Reshaping a minibinder against a DUF2262 protein

The surface this binder covers is a stretch of beta strands and neighboring loops, mixing hydrophobic and charged side chains. It belongs to a DUF2262 domain-containing protein from Betaproteobacteria, and the binder is a helical miniprotein of 71 residues. Every structure and binding outcome here comes from a predictive model, not from measurement.

Target sequence: MFDFLRQRRFEDSELGQFTRVRTMWFPVKTQDCLCVSMEGGKEQPSSEVVEVARRLLREPNHLVQAAESFVRSHDGAQEFIAGHGELVCDGFTVYESGKFSVEFSLTGWADAMITVPFEGSEPCAVSLGD

Starting binder: EEEEEEERRETHVNKKARRIIRELFEELREQRGDGDDEVIERAIHEITRSLEFMSFRELAKLANELEAMLD

Structure prediction before any mutation:
């Protein structure tokens, strides 16, 4: 990787290849259908963040289902979703703290982003964006 | 199909990159708040209209350029 371009690549044997945009490592080549983005420094994400990302992709279904149920029971989210189809899980963001969020879009509104941060194994909030 | 999944992944990373760019625009506005510049606002408006048509590589390049302008 050329340093003068100020672009860095990070590669993980399980997660694939990433490039950094501001504070976030985005997947550019991945072996999985779910995307995981990772907060991290200019060199690479921390080993803790990478390990969280690996665990999420190994067994995502329980966490996605918990997040989905949480969204469906959330009053503000119900109004946001109304008329836009069904939730689709797009993947995760892992923060430098080691915490993560589950991210959804809608079948009728692909640019919608519904973000569900977790505390451990439990969803704790819903963030709604366009 | 695998093509539909790839499209969904690209859509997902692109909307996250677009969010970063919008945050950078807000930072640029804050940096320029005194002496409000109509040229900058017009440029932000024009670029914002094109974000939906940009590839991830284009979005990442734009984000790097905007970040450099803040420094």
């Amino acid at each position: 990787m050329f340093d003068f371009l100020r672009q860095r690549r990070f590669e993980d044997s399980e997660l694939g290849q990433f490039t950094r945009v501001r504070t976030m490592w985005f997947p550019v080549k991945t072996q999985d259908c779910l995307c995981v983005s990772m907060e991290g420094g200019k060199e690479q994400p921390s080993s803790e963040v990478v390990e969280v990302a690996r665990r999420l992709l190994r067994e995502p279904n329980h966490l996605v289902q918990a997040a989905e149920s949480f969204v469906r029971s959330h009053d503000g989210a119900q109004e946001f979703i109304a008329g836009h189809g069904e939730l689709v899980c797009d993947g995760f963001t892992v923060y430098e703290s080691g915490k993560f969020s589950v991210e959804f879009s809608l079948t009728g509104w692909a640019d919608a982003m519904i973000t569900v941060p977790f505390e451990g194994s439990e969803p704790c909030a819903v963030s709604l964006g366009d | 199909e695998e093509e539909e999944e790839e499209e969904r992944r690209e859509t997902h990373v692109n909307k996250k990159a677009r969010r970063i760019i919008r945050e950078l625009f807000e930072e640029l506005r804050e940096q320029r708040g005194d002496g409000d510049d109509e040229v900058i606002e017009r440029a932000i408006h024009e670029i914002t209209r094109s974000l939906e048509f940009m590839s991830f590589r284009e979005l990442a390049k734009l984000a790097n350029e905007l970040e450099a302008m803040l420094d």

Each round modifies the best design so far and is compared with it. Replacements carry forward only where stated.

Round 1. What happens when the binder's first helix takes Lys15Phe, Lys16Leu and Arg19Trp? Prediction: affinity is far lower. The model cannot place this variant reliably. Originally, Lys15 forms a salt bridge with target Asp90, Lys16 forms one with target Glu103, and Arg19 rests on target Met113. Hydrophobic side chains cannot supply that charge pairing, a plausible cause.

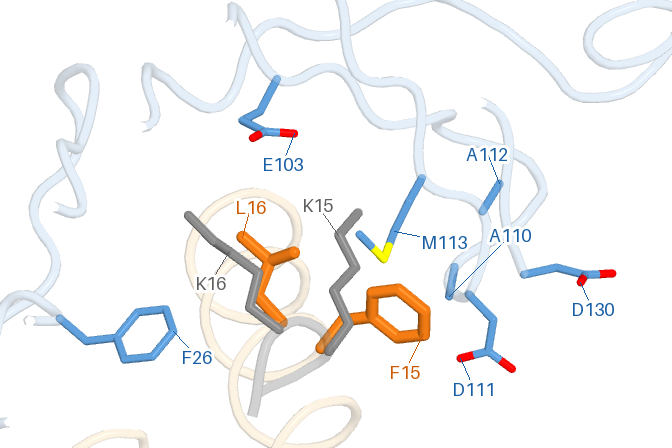
Lys15Phe and Lys16Leu near target Phe26, Glu103 and Met113, with old side chains gray, new ones orange and target residues blue. The close-ups each come from a single predicted structure, whose polar contacts are dashed; the text counts only contacts that most of the models share.

Round 2. How do Lys15Glu, Arg19Leu and Ile20Met fare in the same helix? Prediction: they are expected to hurt. Glu15 still touches target Met113 but loses the Asp90 salt bridge and hydrogen bonds to the Ala110 and Ala112 backbone. Leu19 loses contact, while Met20 keeps isoleucine's partners. An acid probably suits this acidic patch poorly.

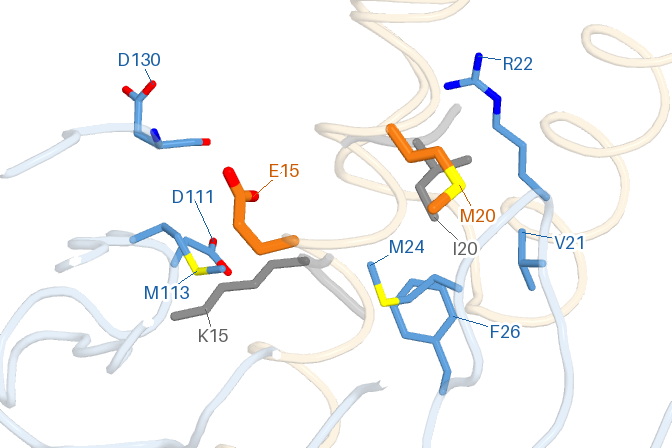
Lys15Glu and Ile20Met with target Val21, Phe26, Asp111 and Met113.

Round 3. What about Lys16Leu, Leu24Phe and, in the second helix, Glu52Leu? Prediction: the calculation disfavors them. Leu16 still lies against target Phe26 and Met113 but cannot bond to Ser37, Thr93 or Glu103. Phe24 keeps touching target Arg22, and Leu52 removes an acid near target Asp111. The missing lysine bonds seem the likeliest cost.

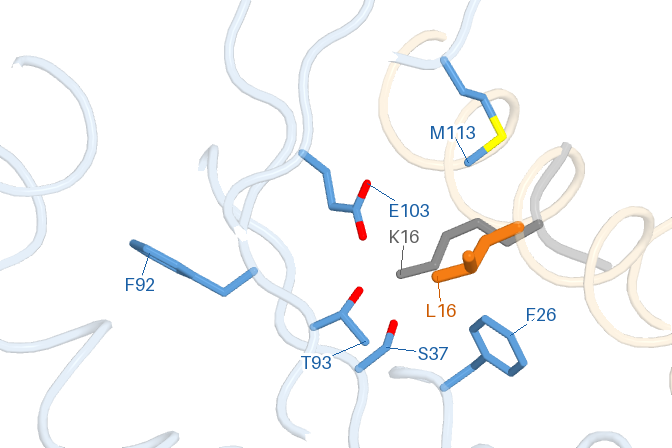
Lys16Leu among target Phe26, Ser37, Thr93 and Glu103.

Round 4. What follows from Ala17Ile in the first helix and Glu65Ala in the third? Prediction: affinity is higher, and both carry forward. Ala17 only grazes target Phe26, whereas isoleucine nestles against it and Val21. Ala65 gains contact with target Phe4. Better hydrophobic packing may explain the gain, though neither replacement is tested alone.

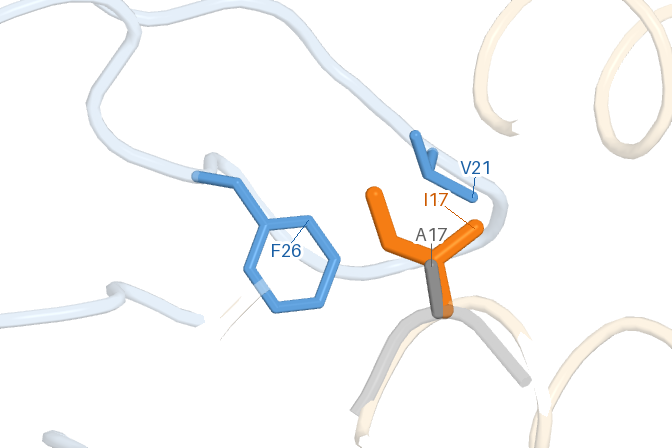
Ala17Ile beside target Val21 and Phe26.

Round 5. How does the binder's N-terminal end respond to Glu5Val, Glu6Pro, Glu10Gln and Thr11His? Prediction: the set is expected to help, and all four are kept. These positions previously make little contact. Now Gln10 hydrogen-bonds to target Thr30, and His11 touches target Ala110 and bonds to Asp111, while Val5 and Pro6 add little directly. Shedding three glutamates may also suit this acid-bearing surface.

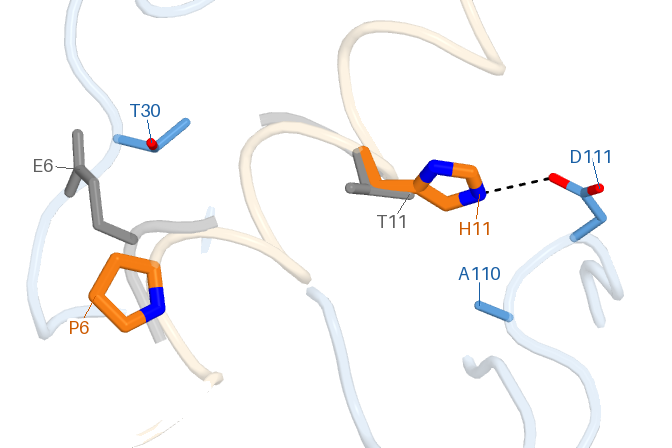
Thr11His and Glu6Pro with target Thr30, Ala110 and Asp111.

Round 6. What do Arg9Leu and Ile20Met do? Prediction: affinity is about the same. Leu9 gives up arginine's hydrogen bonds to the target backbone from Gln31 to Cys33 but stays against Cys33, Leu34 and Cys35. Met20 matches isoleucine's contacts. New packing of binder Val5 on target Pro27 and Val28 may offset the loss.

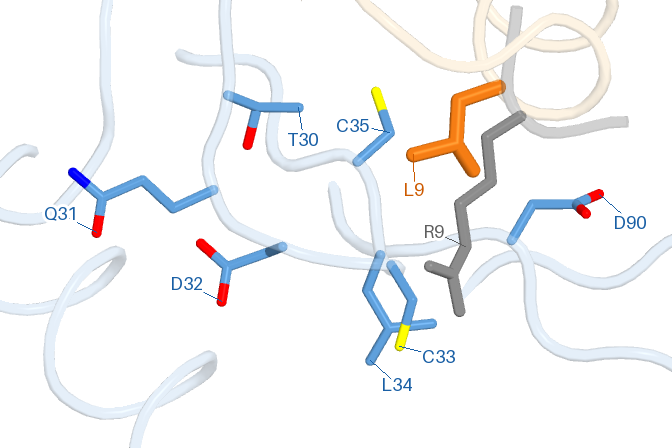
Arg9Leu beside target Cys33, Leu34 and Cys35.

Round 7. And Arg8Trp with Glu27Ile, near opposite ends of the first helix? Prediction: they are expected to destabilize the complex severely. Arg8 had touched target Val88 and bonded to Ser105 and the Leu106 backbone, while Glu27 had paired with target Arg22. No dependable pose emerges, so lost polar bonds and tryptophan's bulk are only suspects.

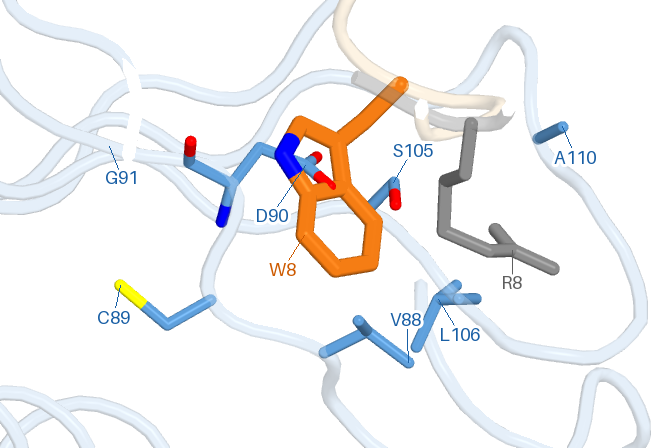
Arg8Trp, laid onto the earlier design's pose, near target Val88, Asp90 and Ser105.

Round 8. What comes of Ala60Glu and Asn64Glu in the third helix? Prediction: the calculation is essentially indifferent. Both original residues merely brush the target. Glu60 gains a salt bridge with target Arg9 and a hydrogen bond to Thr19, while Glu64 remains peripheral. The new bonds may only repay the cost of taking a charge out of water.

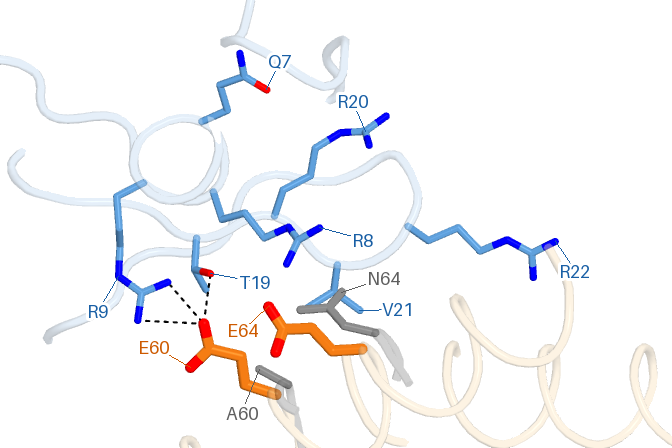
Asn64Glu and Ala60Glu near target Arg8, Arg9 and Thr19.

Round 9. Where do His11Tyr and Lys16Val lead? Prediction: affinity is lower. Tyr11 preserves histidine's contacts with target Ala110 and Asp111. Val16 retains only target Phe26, losing Met113 and the bonds to Ser37, Thr93 and Glu103. As in round 3, the evidence points toward losing the lysine.

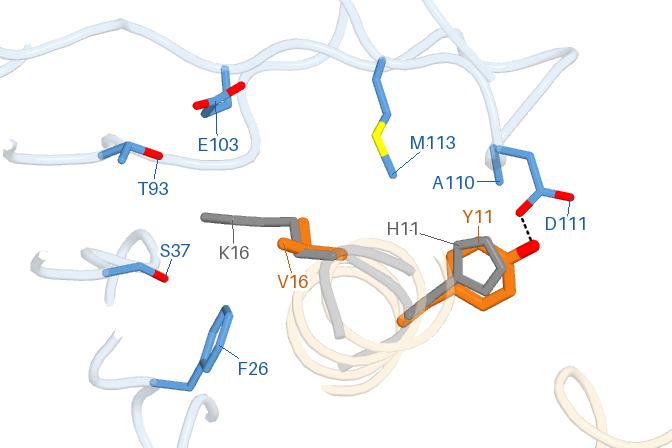
Lys16Val and His11Tyr with target Phe26, Glu103 and Asp111.

Round 10. What is the effect of Arg9Val, Ala60Val and Ala68Val? Prediction: they are expected to stabilize the complex, and all three carry forward. Val9 loses arginine's backbone bonds but touches target Cys33 and Cys35, while binder Val5 settles against target Val28, Lys29 and Thr30. Val60 packs against target Val21, which alanine only skimmed, and Val68 loses target Phe4. The added packing may outweigh the losses.

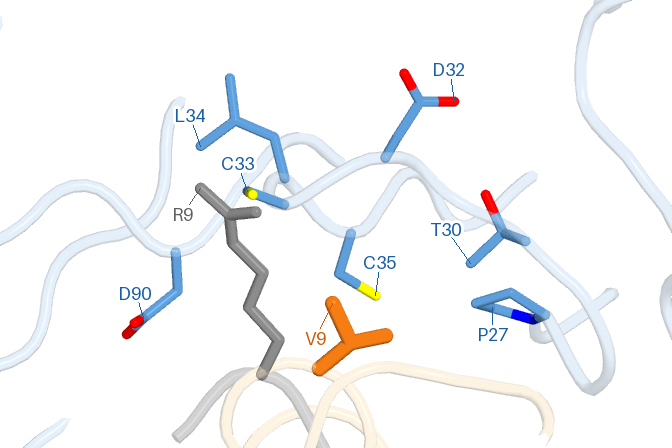
Arg9Val near target Thr30, Cys33 and Cys35.

Round 11. How about Glu4Gln, Glu27Leu, Glu52Asn and Lys61Met? Prediction: affinity is effectively unchanged. In the binder's N-terminal loop, Gln4 keeps a backbone hydrogen bond with target Thr30 and adds one with Val28. Leu27 gives up the salt bridge to target Arg22, Asn52 removes the like charge near target Asp111, and Met61 scarcely makes contact. That bridge appears dispensable, which casts suspicion on Arg8Trp in round 7.

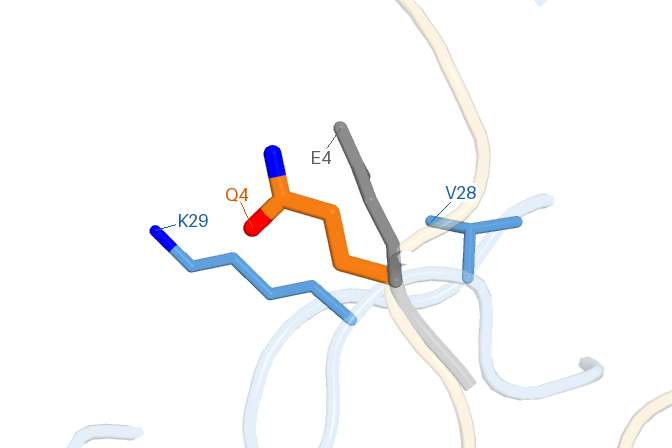
Glu4Gln alongside target Val28 and Lys29.

Round 12. What results from Arg8Phe and, in the third helix, Arg57Tyr? Prediction: the pair is disfavored. Arg8 by now forms a salt bridge with target Asp90, which phenylalanine only grazes, and binder Val5 loses some packing. Position 57 hardly meets the target either way, so an aromatic at position 8 is again the likelier problem.

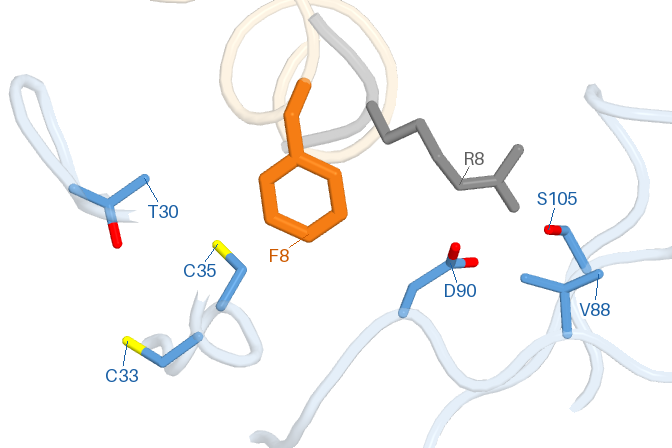
Arg8Phe near target Cys33, Val88 and Asp90.

Round 13. What do His12Arg and Arg57Asp bring? Prediction: they are expected to hurt. His12 sits against target Cys35 and Asp90 and hydrogen-bonds to Glu103. Arg12 instead bonds to Asp90 and the target backbone from Ala110 to Ala112, while binder Lys15 loses its Asp90 bridge. Asp57 stays marginal. Arginine may be competing for Lys15's partners.

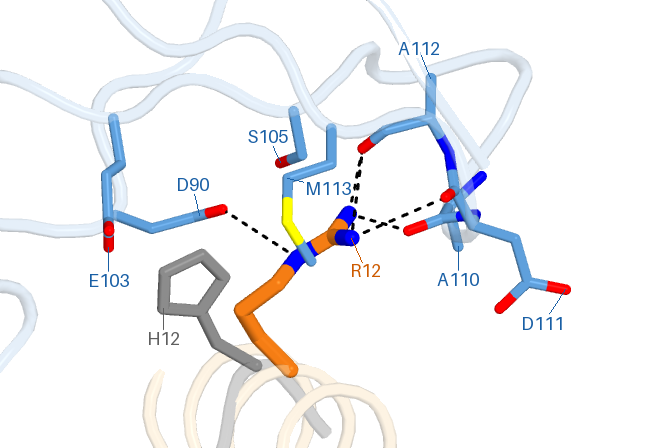
His12Arg among target Asp90, Glu103 and Ala110 to Met113.

Round 14. How do Lys15Asn, Lys61Arg and Ala63Leu compare? Prediction: affinity is much lower. Asn15 bonds to the backbone of target Asp111 but loses lysine's links to Asp90, Ala110 and Ala112. Arg61 makes no lasting contact. Leu63 reaches target Val21 as binder Ile20 and Val60 lose it. Both the missing lysine and crowding by leucine could contribute.

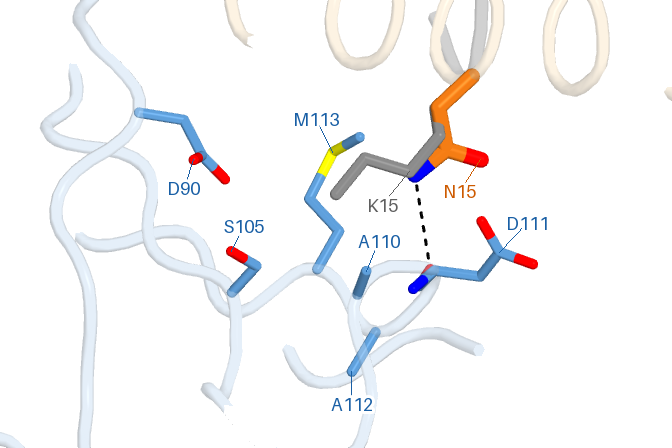
Lys15Asn near target Asp90, Asp111 and Met113.

Round 15. What happens with Arg19Ala, Lys61Arg and Leu70Ala? Prediction: the calculation shows no real preference. Ala19 loses contact with target Met113, Ala70 loses a glancing touch on target Arg22, and position 61 stays uninvolved. Arg19 looks expendable, strengthening the case against the lysine replacements in rounds 1 and 2.

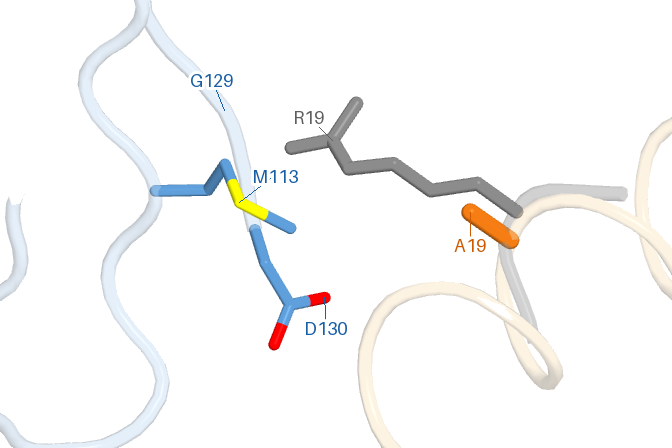
Arg19Ala near target Met113, Gly129 and Asp130.

Round 16. And Val5Lys, Val9Tyr, Glu27Arg and Glu67Leu? Prediction: they are expected to destabilize the complex. Lys5 trades packing along target Pro27 to Thr30 for Asp32. Tyr9 spreads over more of the target, reaching Asp90, while binder Lys15 loses its bridge there. Arg27 puts a like charge beside target Arg22, which Leu67 still touches. Lost packing and repulsion may both matter.

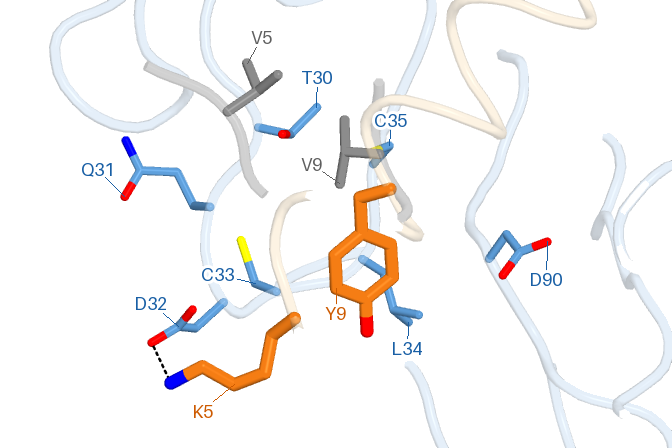
Val9Tyr and Val5Lys with target Thr30, Asp32, Cys35 and Asp90.

The best design overall comes from round 10 and includes the replacements from rounds 4 and 5. Its predicted affinity is far higher than the starting binder's, and its interface is modelled with confidence.

Final binder: EEEEVPERVQHHVNKKIRRIIRELFEELREQRGDGDDEVIERAIHEITRSLEFMSFRELVKLANALEVMLD

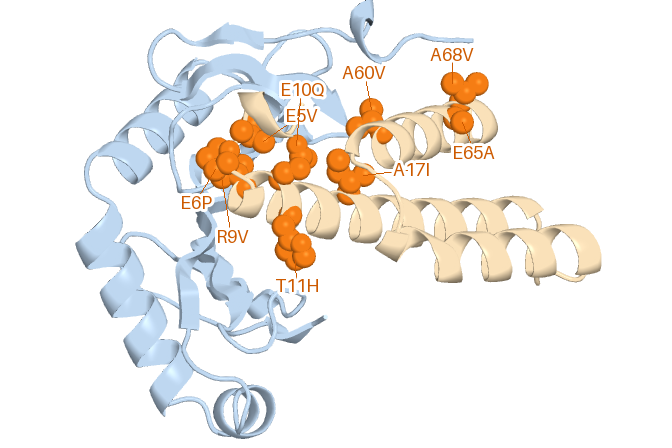
The final complex, with the target pale blue, the binder pale orange and side chains that differ from the start as orange spheres.

What does this target want? Since replacements always come in groups, each position's role is an inference. The predictions favor a polar core on the binder's first helix: Arg8 and Lys15 facing target Asp90, His12 bonded to target Glu103, and Lys16 reaching target Ser37, Thr93 and Glu103. Around it they favor aliphatic packing, with binder Val5 along target Pro27 to Thr30, Val9 on the target's Cys33 and Cys35, and Val13, Ile17, Ile20 and Val60 over the target's Val21 and Phe26 patch. Binder His11 adds a hydrogen bond to target Asp111, while positions 19, 52 and 61 look tolerant. The calculations argue against replacing either core lysine, putting an aromatic at position 8 or arginine at position 12, and, more tentatively, placing a positive charge at position 5 or opposite target Arg22.